User: The target is a DUF1330 domain-containing protein from Hyphomicrobiales.

Target sequence: MAGYLIFDIEITDQTAYDAYKASAGPILARHGGRFLVRAGKLESLEGGWRPTRFFVVEFDSYDKAREFYFSDDYQAAVKQRQASSNSKAFLVDGV

Starting minibinder: MRALKRRRARLMRRLMPLVAEEMALMDKAYSDRGIARRLREVLRQQRIVRRQLAEVDAAIRRAEQ

In silico complex, binder last:
């Protein structure tokens, strides 16, 4: 069953965030991640939650998504993401 | 096994620049039809490489059993 890593990212420093993207792209590829949603148009319908840039990354399993997130190379990139954005991340099991 | 792992490494070297390009283009594609067209081509090429990687990974798993 597929696993999903979901991000809501509000960029606070565009130049630093671009550096994160350059670092994270190869790491994502090495772990088999693929974008299903990549900051497309969004509309908040109810509940008061207002994400800004929304991403869904699909992996072959929950465990594979978890391995990516907690890998040493991605955790180094997390510092870049957090220094350049206000972001939230979810790990979700699929069907 | 060594041949399968070398093929996997070559496929990964093809995939990584395609994902990097996807990352660079995704924020701009909404406002530029040329960029959107390039992003679709990049994603098409990724799909081909990922299919081949899935085949190689399956072969590696069979060889390890």

All structures and binding changes here are computed predictions, not measurements.

Does the binder variant M12L with L15I outperform the starting sequence at binding?

Model: No, it is predicted to underperform badly. In the binder's first helix, M12 rests against target R30 and L15 grazes target A29. Both replacements stay hydrophobic, yet the binder can no longer be placed reliably, so side-chain shape may matter at either position.

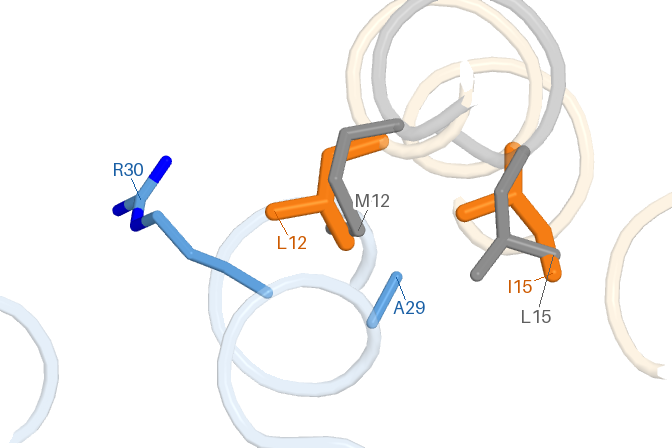
M12L and L15I are shown near target A29 and R30, with old side chains gray, new ones orange and target residues blue. Here and below, any dashes link polar atoms that lie close in one sampled model; the text counts only contacts that most of the models share.

User: Rate M12L with M23D as positive, negative, or null for affinity.

Model: Strongly negative, the model predicts. Binder M23 lies against target K21 and F35 and makes a backbone hydrogen bond to K21. The variant has no dependable binding mode. A carboxylate may suit that aromatic neighbor poorly, though M12L could also contribute.

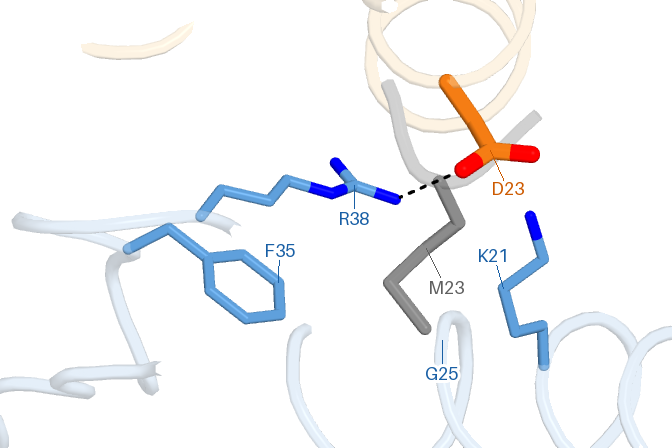
M23D is shown with target K21, G25, F35 and R38.

User: What is the expected affinity change for M16W with Y30D?

Model: A decrease. Binder M16 touches target P26 and R30, while Y30, in the binder's loop, has no stable partner. Tryptophan may be too bulky here, but the variant's placement is too uncertain to tell.

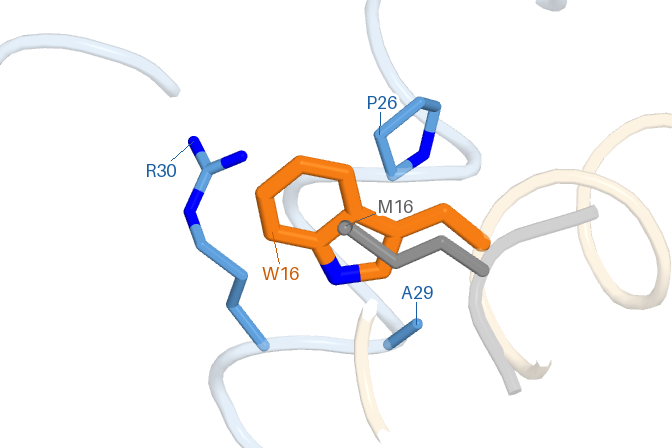
M16W is shown beside target P26, A29 and R30.

User: Does V19R with Y30E outperform the parent sequence?

Model: No, predicted binding is far weaker. Binder V19, in the first helix, sits against the small target residues G25 and A29. The variant finds no convincing fit, perhaps because a long, charged arginine needs more room, although the loop changes too.

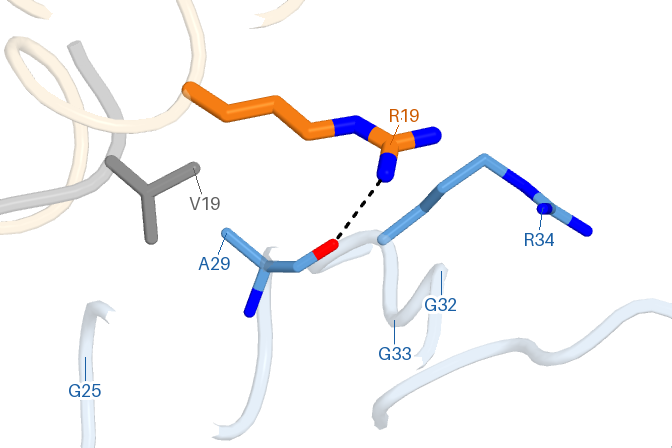
V19R is shown among target G25, A29, G32, G33 and R34.

User: Is M16V with M26Q positive, negative, or null for affinity?

Model: Positive in the prediction, and this becomes the parent sequence. Along the binder's first helix, V16 keeps target P26 but loses R30, and Q26 keeps target R38 but loses F35 and F55. Binder M23 gains a contact with target A24. Polar glutamine may suit the arginine beside it, but the contacts do not clearly explain the gain, and neither mutation can be credited alone.

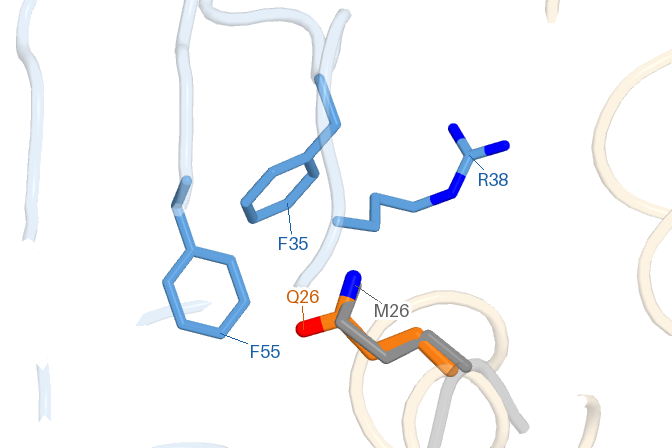
M26Q is shown with target F35, R38 and F55.

User: What affinity change is expected for M12A with D27E?

Model: A large decrease. Binder D27, in the first helix, forms salt bridges with target K21 and R53. Glutamate keeps the charge but extends its reach, while alanine removes most of the side chain that meets target R30. Either might explain why the variant has no reliable placement.

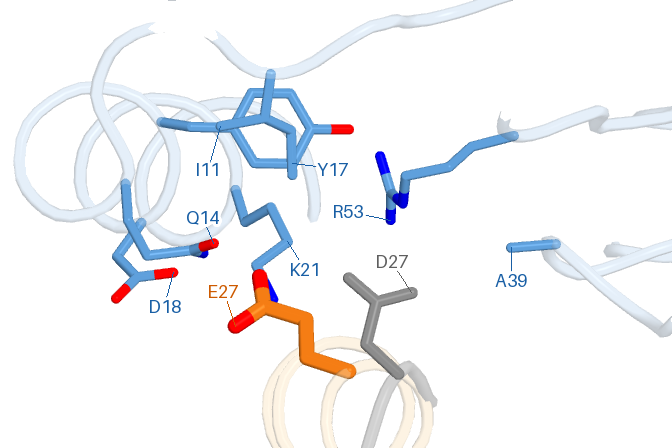
D27E is overlaid on the parent's pose near target Y17, K21 and R53.

User: Does Y30R with L43G bind better than the parent sequence?

Model: No, it is predicted to underperform. In this parent, binder Y30 hydrogen-bonds to the backbone of target R38 and G40 and lies against A39 and G40; arginine only brushes A39. In the binder's second helix, L43G removes a contact with target R38, and glycine may also loosen the helix.

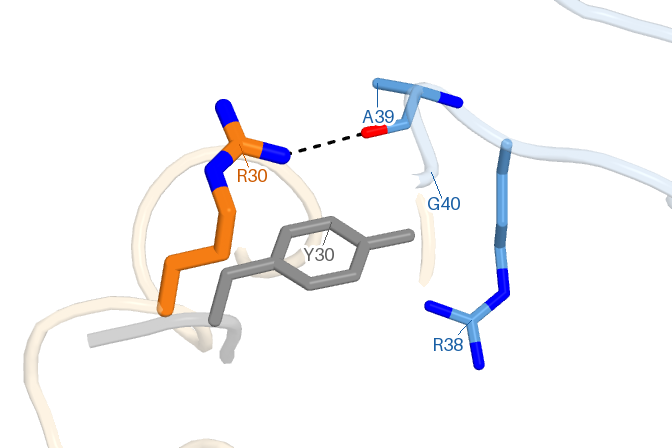
Y30R is shown beside target R38, A39 and G40.

User: Rate L15V with D27F for affinity.

Model: Strongly negative, as modelled. Valine shortens the binder side chain touching target A29, and phenylalanine cannot form salt bridges with target K21 and R53. The lost charge is a plausible cause, but no trustworthy complex emerges to support that.

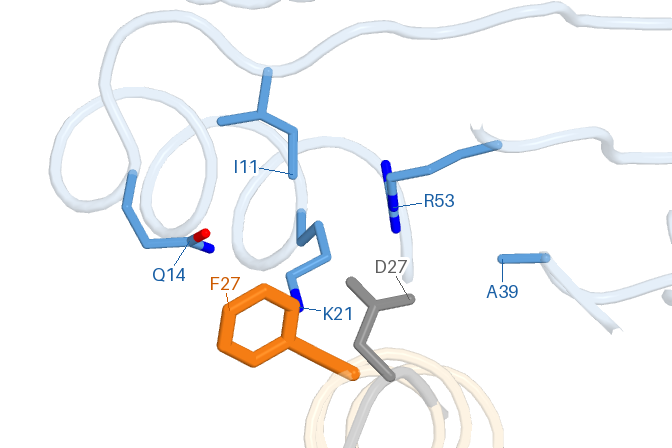
D27F is overlaid on the parent's pose near target Q14, K21 and R53.

User: What is the expected affinity change for D27Q with Y30L?

Model: A large decrease. Glutamine neutralizes the binder's partner for target K21 and R53, and leucine's side chain cannot hydrogen-bond to the backbone of target R38 and G40. These losses may be why the variant's position is unresolved.

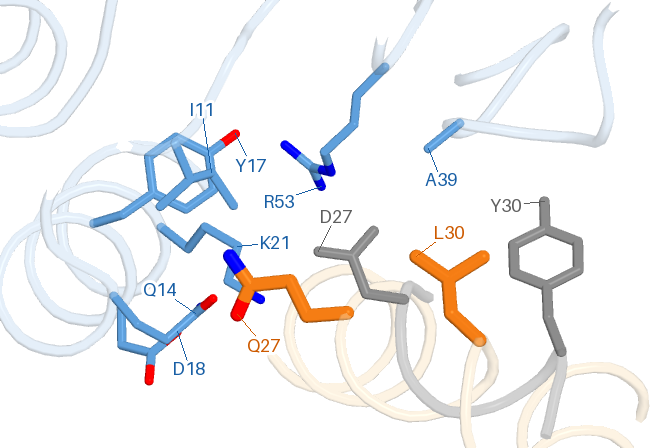
D27Q and Y30L are overlaid on the parent's pose near target K21, A39 and R53.

User: Does M12E with L43R outperform the parent sequence?

Model: No, its predicted binding falls far short. Binder M12 and L43 lean on target R30 and R38, respectively. Glutamate could in principle pair with R30, whereas the new arginine might repel R38. With no credible docking, neither effect can be confirmed.

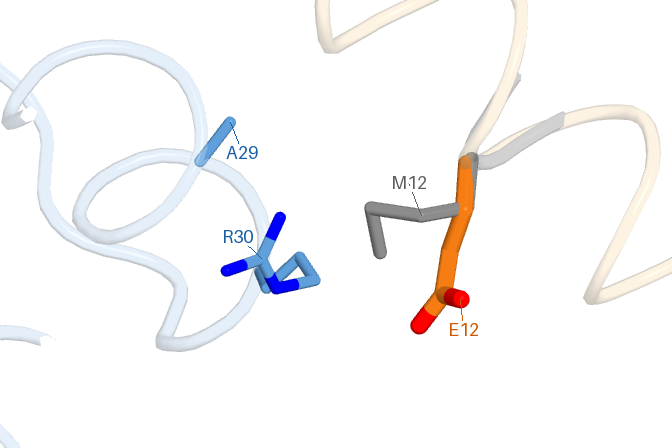
M12E is overlaid on the parent's pose beside target A29 and R30.

User: Is Q26E with L43R positive, negative, or null?

Model: Strongly negative for predicted affinity. Both binder positions touch target R38 in the parent sequence, and the variant has no well-defined fit. Repulsion from L43R is again possible, but that mutation is not isolated.

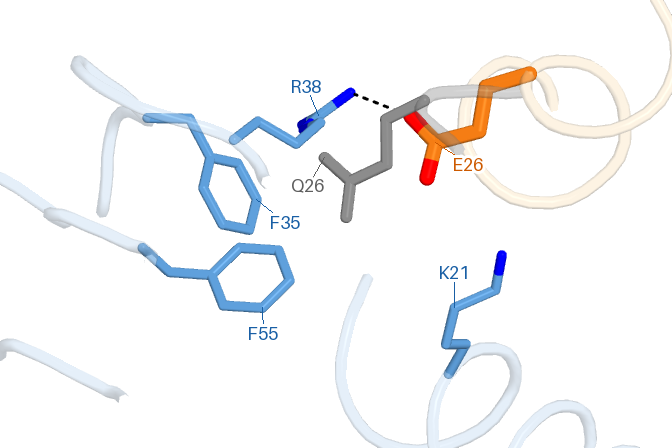
Q26E is shown with target K21, F35, R38 and F55.

User: How is affinity expected to change for V19L with Y30V?

Model: It drops sharply. Leucine may crowd target G25 and A29, while valine in the binder's loop lacks tyrosine's reach toward target R38, A39 and G40. The bound arrangement is uncertain, so both explanations are tentative.

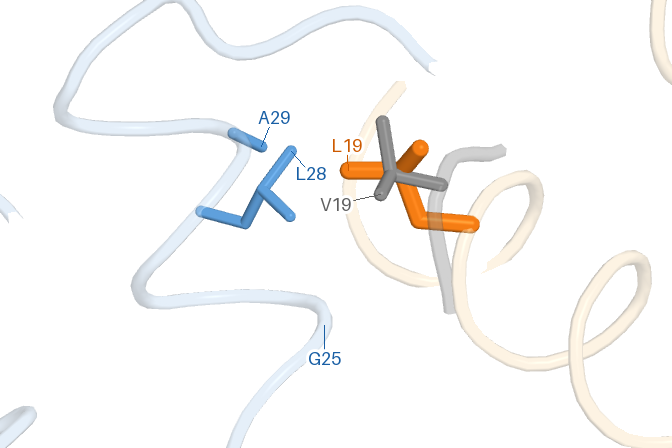
V19L is shown against target G25, L28 and A29.

User: Does V16E with R33P outperform the parent sequence?

Model: Yes, it is predicted to bind better, and it becomes the parent sequence. Binder E16 keeps target P26 and adds packing and a salt bridge with target R30. Binder position 33, in the second helix, has no lasting target contact before or after. Binder V19 gains target L28, while Y30 loses its hydrogen bonds and its contact with target A39. The new charge pair is a likely contributor, though proline could also help by shaping the helix end.

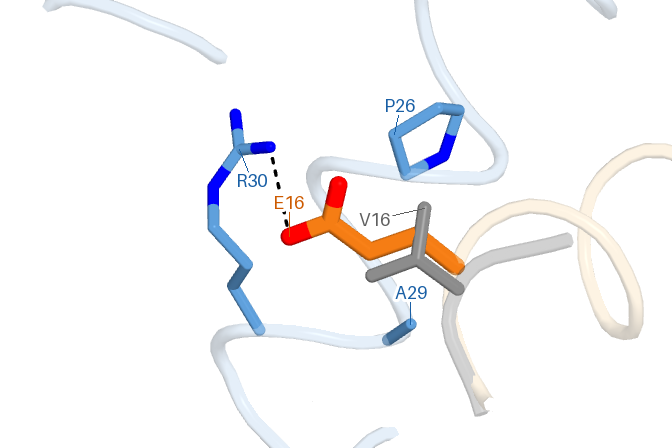
V16E is shown beside target P26, A29 and R30.

User: Rate V19L with M23Y for affinity.

Model: Strongly negative, by prediction. Binder V19 nestles against target G25, L28 and A29, and M23 against target K21, A24 and F35. Both replacements are larger, so crowding may be why no reliable complex appears.

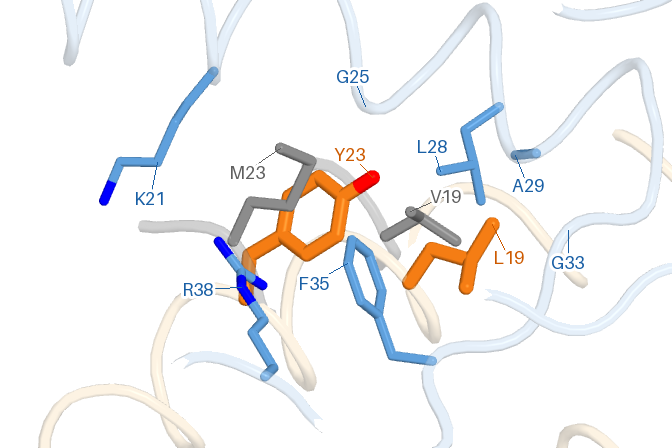
M23Y and V19L are shown with target K21, G25, L28, A29 and F35.

User: What is the expected affinity change for V19F with L43V?

Model: A decrease. Binder F19 keeps valine's partners and also reaches target G33, but M23 loses target A24. Binder V43 only skims target R38, which binder L39 now touches. The ring may shift the helix, or the shorter V43 may support R38 less well.

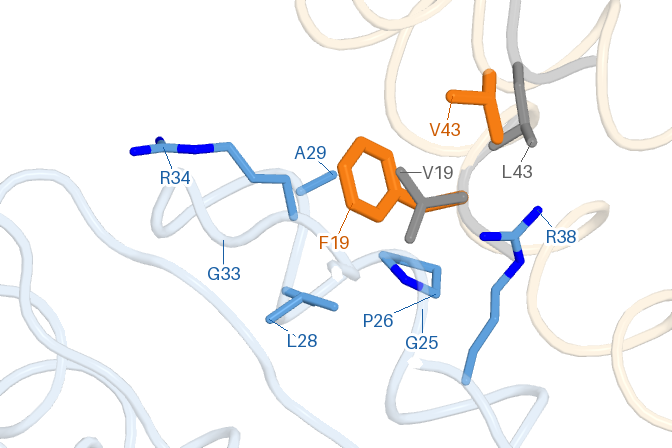
V19F and L43V are shown with target G25, L28, A29, G33 and R38.

User: Does Q26I with D27E outperform the parent sequence?

Model: No, it is predicted to bind much more weakly. Binder I26 keeps target R38 and adds F55, E27 retains the salt bridges to target K21 and R53, and Y30 regains its lost contacts with target R38, A39 and G40. The contacts do not explain this decline.

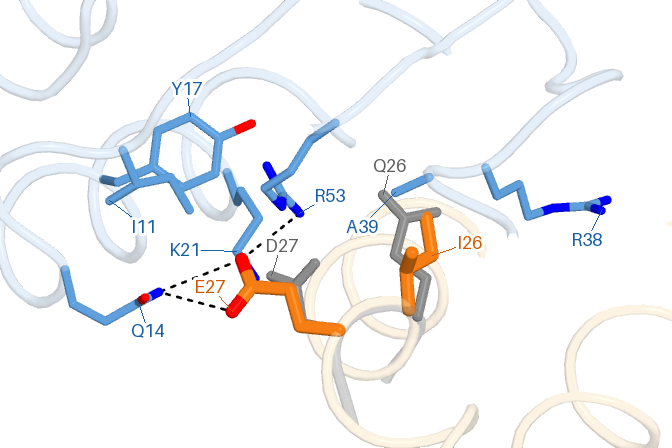
D27E and Q26I are shown with target Y17, K21, R38 and R53.

User: Which design is best overall?

Model: The one carrying M16E, M26Q and R33P relative to the start. Its predicted binding is far better than the starting sequence's, and its interface is modelled with confidence.

Final sequence: MRALKRRRARLMRRLEPLVAEEMALQDKAYSDPGIARRLREVLRQQRIVRRQLAEVDAAIRRAEQ

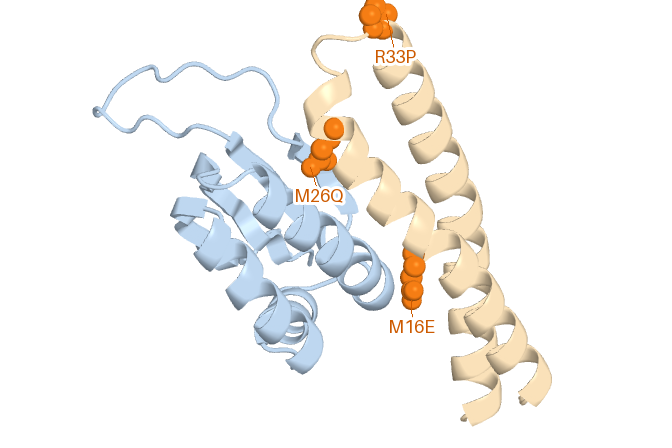
The final complex is shown with the target pale blue, the binder pale orange and side chains that differ from the start as orange spheres.

User: What does this target want from a binder?

Model: The predictions favor a helix that offers acids to the target's basic residues: binder E16 to R30, E22 to R38, and D27 to K21 and R53. They also favor closely fitted nonpolar side chains, with binder M12 and L15 by target A29, compact V19 against target G25, L28 and A29, and flexible M23 against target K21, A24 and F35. Neutral Q26 and hydrophobic L43 on the binder meet target R38, while binder R50 hydrogen-bonds to the backbone of target G33.

They disfavor variants that enlarge binder V19 or replace M12, L15, M23, D27, Y30 or L43, even when the change looks conservative. Because the mutations come in pairs, these cautions apply most firmly to the combinations tried. Extra contacts alone do not ensure better predicted binding.